Mutations in a minibinder against a Sulfurimonas CZB domain

The target is a CZB domain-containing protein from Sulfurimonas sp., possibly a single domain of the full protein.

Target sequence: MATSMKVELALFKTDAYSSIFELKESYVYNDHTSCNIGKWYISEGAEYFGHTNAYKNIGEIHKKIHSSITGNLYFIKNDLAFKSENIDSIVQNFKEMEDAADNMFKQLDNIVKEF

Its site is mostly helical. Tyr17, Phe21, Val91, Phe94 and the loop residue Phe82 offer nonpolar surface, accompanied by charged residues such as Lys13, Glu22, Lys95 and Glu98. The binder has 72 residues and meets this site with helices 1, 2 and 4 and the loop after helix 1.

Starting binder: NRFDDAIALAKTLEKQGLPFAYFILLAKRLKKMLESGDKDEDEKKFLIEEMKKYVKKYGDSEMEFILKIIEN

Computed backbone of the complex, before any changes:
Amino acid sequence: MATSMKVELALFKTDAYSSIFELKESYVYNDHTSCNIGKWYISEGAEYFGHTNAYKNIGEIHKKIHSSITGNLYFIKNDLAFKSENIDSIVQNFKEMEDAADNMFKQLDNIVKEF
Amino acid sequence: NRFDDAIALAKTLEKQGLPFAYFILLAKRLKKMLESGDKDEDEKKFLIEEMKKYVKKYGDSEMEFILKIIEN
């Protein structure tokens, strides 16, 4: 169960990069509660792991993963993703996303240890 | 062109410590070739070997997982 959430996180990162390379919208820009991780968080995640410290930390980390790249949608919709003046912002957005994703991988590992 | 722009961005991200970006470009090109029945076997082999080099260099289980999905 925690392993399938790691898979979902890897697929999220894949879609976030694919979105900007292809200039296409993606589910990654939807509210964090609507994706598979968000659905798991209020269902099986809460039921099986709701008592763990790792679970309690995951909510804000997952929200941060989505919010970190929200600005990329603006660049995609306005054909600004490959403009040189926007590259630093895109780099920063992905750095924040990947830092939060790494933290979430740690929490998913900890959830198994605390179970 | 747009493909060259995507490569330049992915390489910039790699230089900033985010190698997953370029790995995903390799993965998407390979997937597109496989889905279209592209007959350039040398290019497909190059893409697979390059992705394997990234998996080995970074020890990244996410990269390895993505490669397995595309190969199967």

Nothing here has been measured: structures and effects on binding alike are computed. Each design is compared with the reference, the best design so far, which is initially the starting binder.

Design 1. L18Y and A21Y put tyrosines in the binder's loop and helix 2. Leu18 rests on target Phe94, Lys95 and Glu98, and Ala21 on target Tyr17 and Phe21. Against the target, this variant is predicted to perform far worse than the reference. Tyr18 hydrogen-bonds to target Asp99 but leaves Phe94, Tyr21 loses target Phe21, and the binder shifts. One or both rings are probably too large for the space.

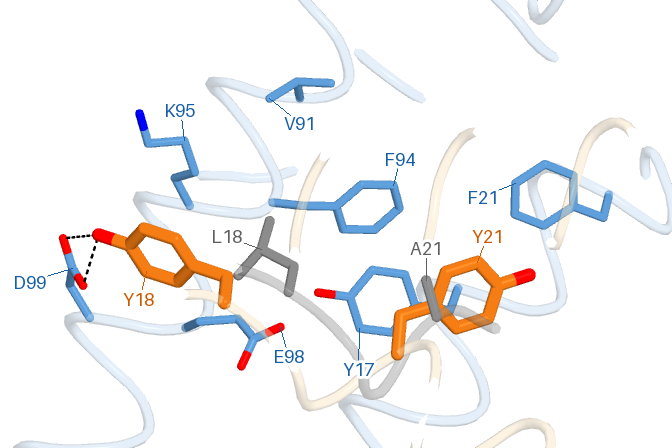
L18Y and A21Y near target Tyr17, Phe21, Phe94 and Asp99, with old side chains gray, new ones orange and target residues blue. Throughout, dashed lines are the polar contacts of just the one model drawn; the discussion ignores those that don't recur across predictions.

Design 2. F20Y and L25A alter helix 2, where Phe20 lies against target Lys13 and Tyr17, and Leu25 against target Phe21. The prediction is that the pair reduces binding. Tyr20 exchanges Lys13 for target Glu98. Ala25 still reaches Phe21, but binder Leu9 and Ala21 no longer do. Thinner cover on that ring may be the cost, though the two mutations cannot be separated.

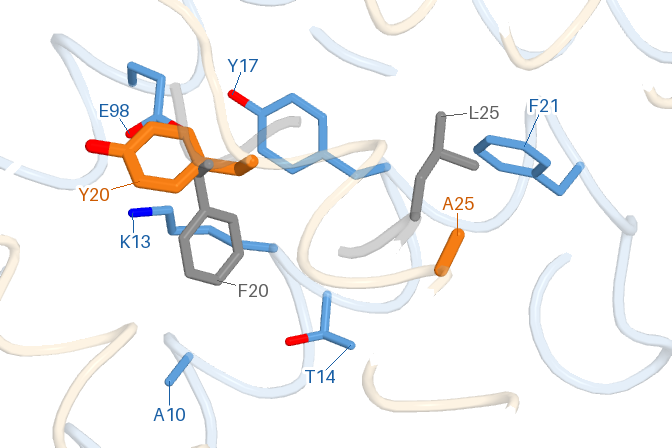
F20Y and L25A with target Lys13, Tyr17, Phe21 and Glu98.

Design 3. L13F and K28H replace Leu13 of helix 1, which touches target Tyr17, Val91 and Phe94, and Lys28 of helix 2, which touches target Ser18 and forms a salt bridge with Glu22. Predicted affinity falls. Phe13 adds target Ile90, but His28 keeps only a hydrogen bond to Glu22, and binder Arg2 loses its hold on target Leu23, Asp79 and Phe82. These losses may outweigh the extra packing.

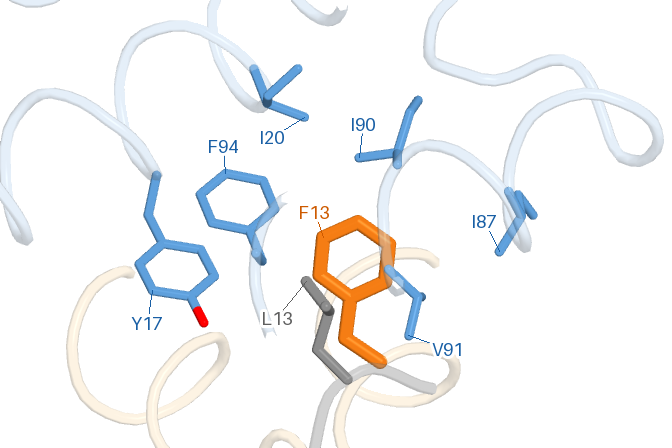
L13F among target Tyr17, Ile90, Val91 and Phe94.

Design 4. A6F enlarges a helix 1 alanine that sits against target Phe21 and Phe82. In the model, the complex forms far less readily. Phe6 keeps both partners and reaches target Glu22, yet the binder loses its Arg2 salt bridge to target Asp79 and its Gln16 hydrogen bond to target Lys95. A ring in so close a fit probably wedges the helix away.

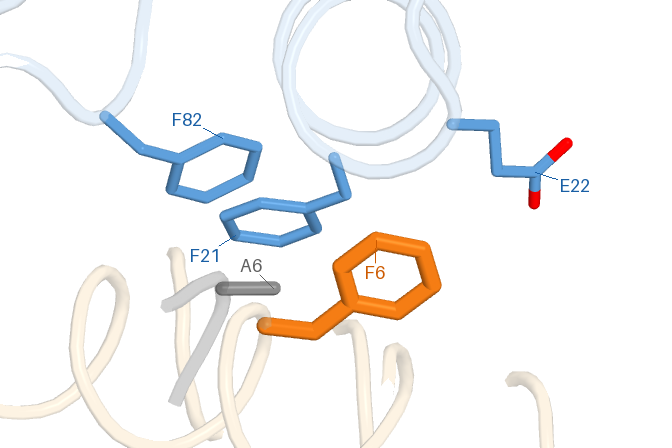
A6F beside target Phe21, Glu22 and Phe82.

Design 5. Consider L9S with Q16M, both in helix 1. Leu9 covers target Phe21 and Phe82, while Gln16 touches target Val91 and hydrogen-bonds to Lys95. The pair is expected to worsen binding. Met16 adds target Ile87 and bonds to Lys95 through the backbone, while Ser9 stays beside both rings. A small polar side chain shields aromatic surface poorly, a plausible cause, although L9S is not tested alone.

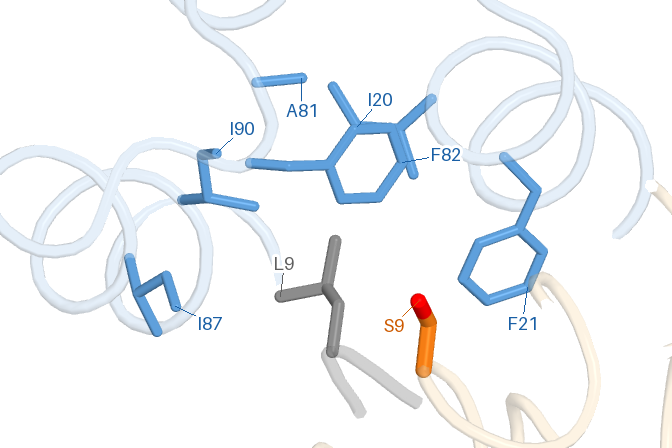
L9S near target Ile20, Phe21 and Phe82.

Design 6. L18F and E62I change the loop leucine on target Phe94, Lys95 and Glu98, and a helix 4 glutamate that touches target Ala10 and Phe105 and pairs with Lys13. Relative to the reference, they seem in the model to disfavor complex formation. Ile62 gives up the salt bridge, and Phe18, like Tyr18 earlier, leaves Phe94 for target Asp99. The repetition suggests that a ring cannot settle where the leucine does.

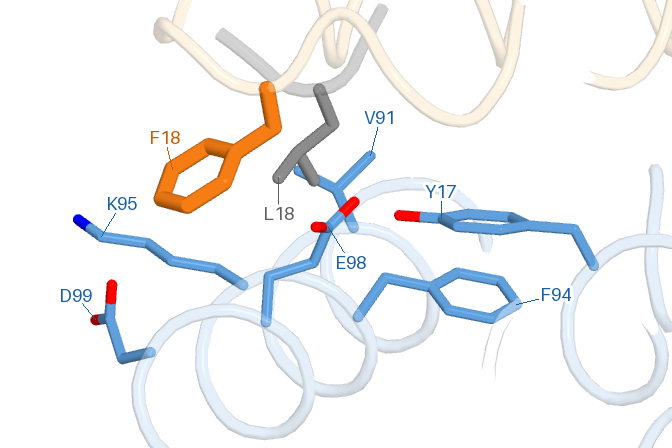
L18F with target Phe94, Lys95, Glu98 and Asp99.

Design 7. F20K puts a positive charge in place of the helix 2 ring lying on target Lys13 and Tyr17. The variant is predicted to perform on par with the reference, which is retained. Lys20 loses Tyr17 and packs against Lys13 despite their like charges. The ring appears dispensable, perhaps because a flexible lysine can turn its charge toward water.

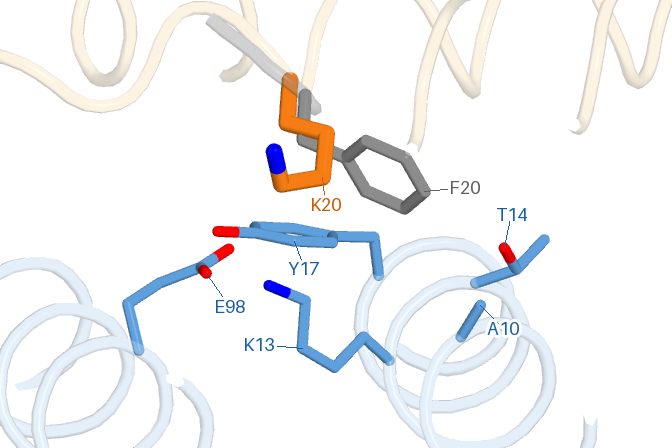
F20K near target Lys13 and Tyr17.

Design 8. I24S and G59Q replace Ile24, which lies in helix 2 against target Thr14 and Tyr17, and Gly59, a loop residue with no lasting target contact. The computed verdict is enhanced binding, and this design becomes the reference. Ser24 keeps both neighbors, Gln59 stays clear of the target, and binder Lys28 gains a salt bridge to target Asp15. Serine may let the helix seat more comfortably, or glutamine may steady the loop; the contacts do not decide.

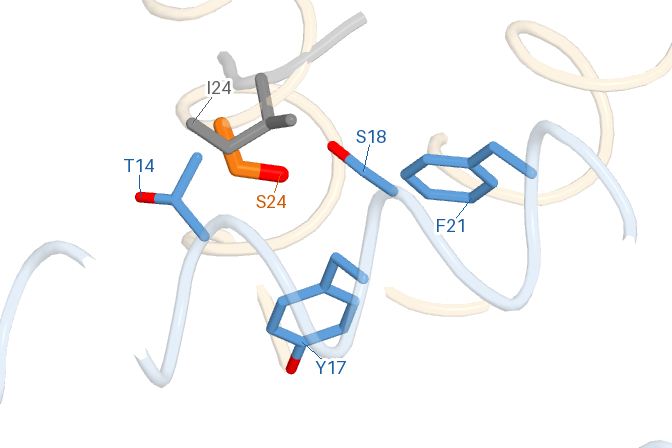
I24S with target Thr14, Tyr17 and Ser18.

Design 9. E62M removes the helix 4 glutamate, which in the new reference touches target Phe105 and pairs with Lys13, but also lies near the like charge of Asp102. Predicted affinity rises, and the mutation is carried forward. Met62 spreads across target Leu9, Ala10, Lys13 and Phe105. Wider nonpolar contact and relief from repulsion apparently more than repay the lost salt bridge.

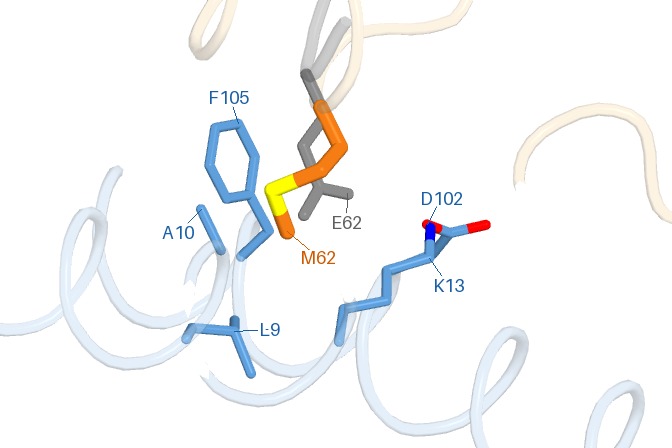
E62M among target Leu9, Ala10, Lys13, Asp102 and Phe105.

Design 10. L25F and M62S replace the helix 2 leucine on target Phe21 and the methionine just placed over target Leu9, Ala10, Lys13 and Phe105. The modelled complex forms more readily, so both mutations join the reference. Phe25 lies on Phe21, and Ser62 touches Ala10 and hydrogen-bonds to Lys13. Binder Leu9 gains target Ile20, and binder Leu13 gains target Phe21 and Val91. A tighter aromatic core may be responsible, with serine engaging Lys13 without a negative charge, but neither mutation is isolated.

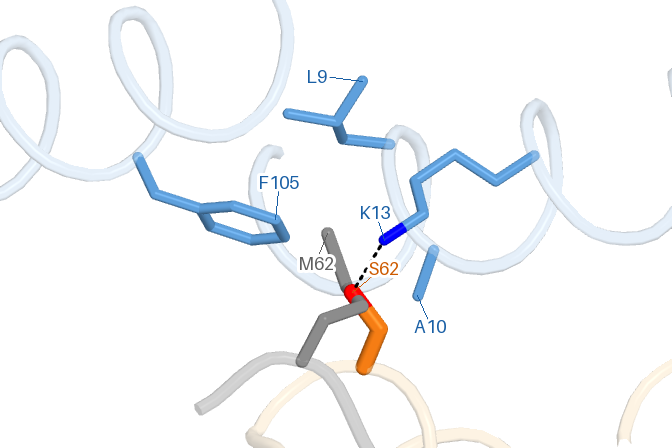
M62S with target Leu9, Ala10, Lys13 and Phe105.

Design 11. Consider A10E, at a helix 1 alanine that touches target Phe21. It tends to worsen predicted binding. Glu10 still meets the ring but finds no charged partner on the target, and binder Leu9 slips off target Ile20. The likely cost is drawing a carboxylate out of water onto nonpolar surface.

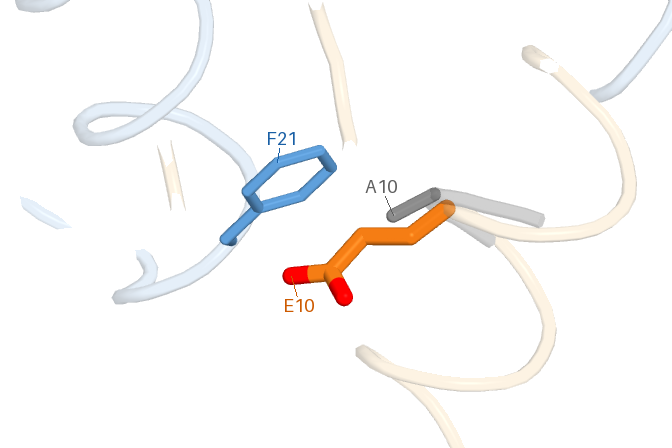
A10E beside target Phe21.

Design 12. A21M and S62M lengthen Ala21, now touching only target Tyr17, and Ser62, which touches target Ala10 and bonds to Lys13. By prediction, they strongly disfavor complex formation. Met62 recovers its earlier contacts and Met21 stays on Tyr17, but binder Leu9 and Ala10 both lose target Phe21. Since methionine at 62 was helpful before, and design 1 also enlarged residue 21, crowding at 21 is the likelier cause.

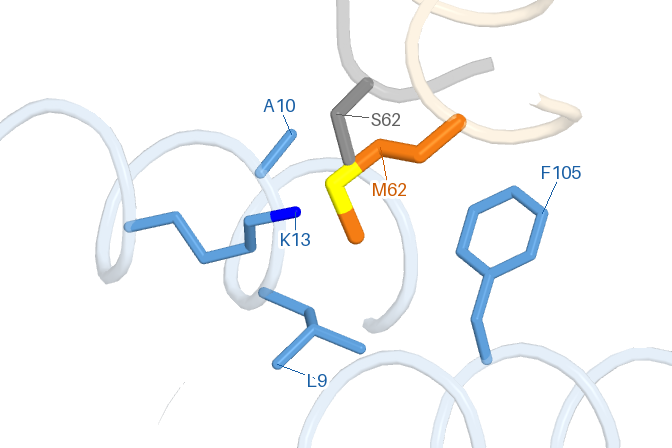
S62M among target Leu9, Ala10, Lys13 and Phe105.

Design 13. Q16E adds a negative charge to helix 1, where Gln16 touches target Val91 and makes a backbone hydrogen bond with Lys95. The variant's computed performance matches that of the reference, and it is not adopted. Glu16 keeps Val91, loses the hydrogen bond and forms no salt bridge. A nearby lysine, it seems, does not guarantee a useful ion pair.

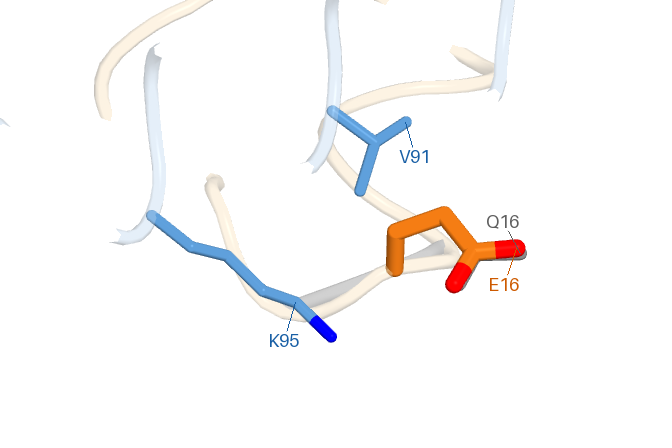
Q16E near target Val91 and Lys95.

Design 14. R2W and S62I replace Arg2, which touches target Leu23 from the start of helix 1, and Ser62, with its hydrogen bond to target Lys13. Binding is predicted to weaken. Trp2 moves to target Glu22, while Ile62 loses the hydrogen bond and adds target Ala101 and Phe105. Binder Leu13 lets go of target Phe21 and Val91, so bulk at the edges may be loosening the center.

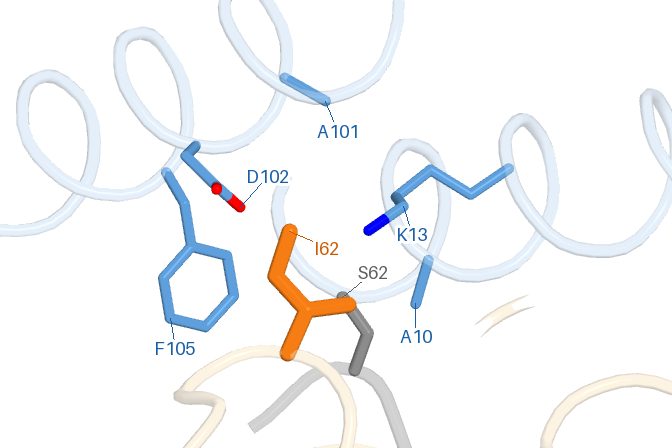
S62I with target Ala10, Lys13, Ala101 and Phe105.

Design 15. F20R and S62V change Phe20, now on target Lys13, Thr14 and Tyr17, and Ser62, on target Ala10 and Lys13. Computed affinity drops. Arg20 forms salt bridges with target Glu98 and Asp102, but abandons that packing and sits near the like charge of Lys13. Val62 touches only target Phe105. As lysine at 20 was tolerated, charge alone is an unlikely explanation, and the lost serine contacts may matter.

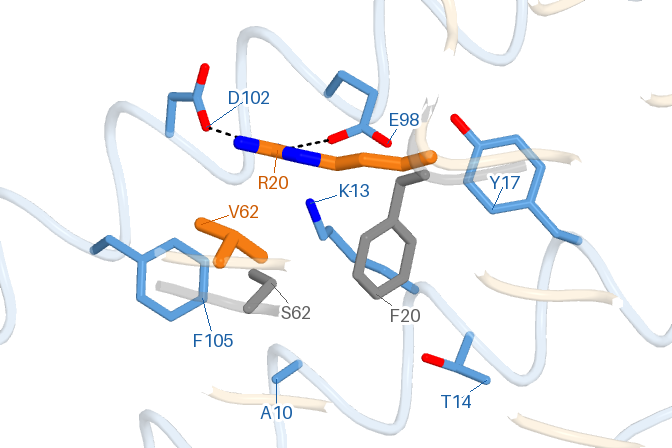
F20R and S62V with target Lys13, Tyr17, Glu98, Asp102 and Phe105.

Design 16. K28T and I69W alter Lys28, now touching only target Ser18, and Ile69 of helix 4, which rests on target Val7 and Leu11. The modelled complex forms about as readily as before, and the reference stands. Thr28 and Trp69 keep the same partners. Both positions seem to have room for variety, though opposite effects could be cancelling.

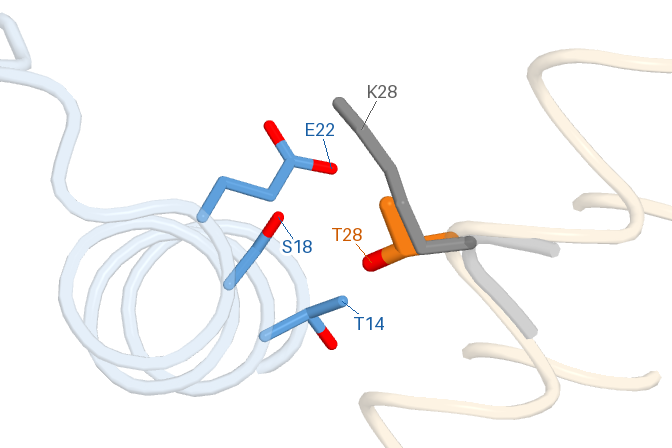
K28T near target Thr14, Ser18 and Glu22.

The best design overall is design 10, which carries I24S, L25F, G59Q and E62S. It is predicted to bind far better than the starting binder, and its interface is modelled with confidence.

Final binder: NRFDDAIALAKTLEKQGLPFAYFSFLAKRLKKMLESGDKDEDEKKFLIEEMKKYVKKYQDSSMEFILKIIEN

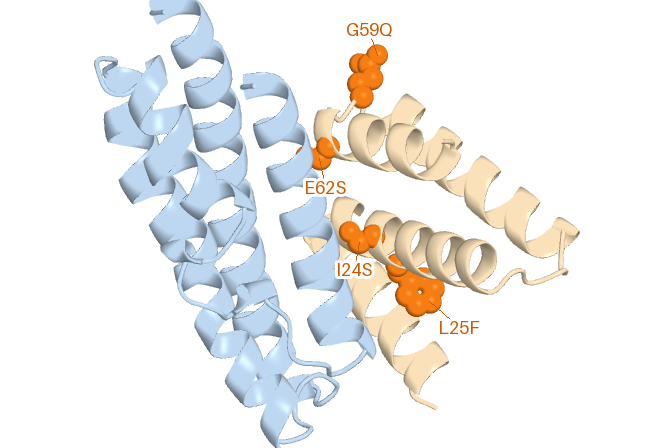
The final complex, with the target pale blue, the binder pale orange and the side chains that differ from the start shown as orange spheres.

The predictions favor a close, nonpolar fit around target Tyr17, Phe21, Phe82, Val91 and Phe94. In the binder, leucines at 9, 13 and 18 and phenylalanine at 25 provide the cover, while alanines at 6, 10 and 21 appear to permit close approach. Serine is accommodated at 24. Binder Phe65, Ile66 and Ile69 extend the interface over target Val7, Ala10 and Leu11. At binder position 62, near target Lys13 and Asp102, the predictions favor an uncharged residue: methionine over glutamate, and serine in combination with Phe25. Binder positions 16, 20, 28 and 69 tolerate some variation.

The clearest things to avoid are a large side chain at binder position 6 and a negative charge at 10. Paired mutations also argue, less firmly, against bulk at 21, rings at 13 or 18, small residues at 9 or 25, and isoleucine or valine at 62. New salt bridges or extra contacts at the rim are not expected to repay a disturbed fit at the aromatic center.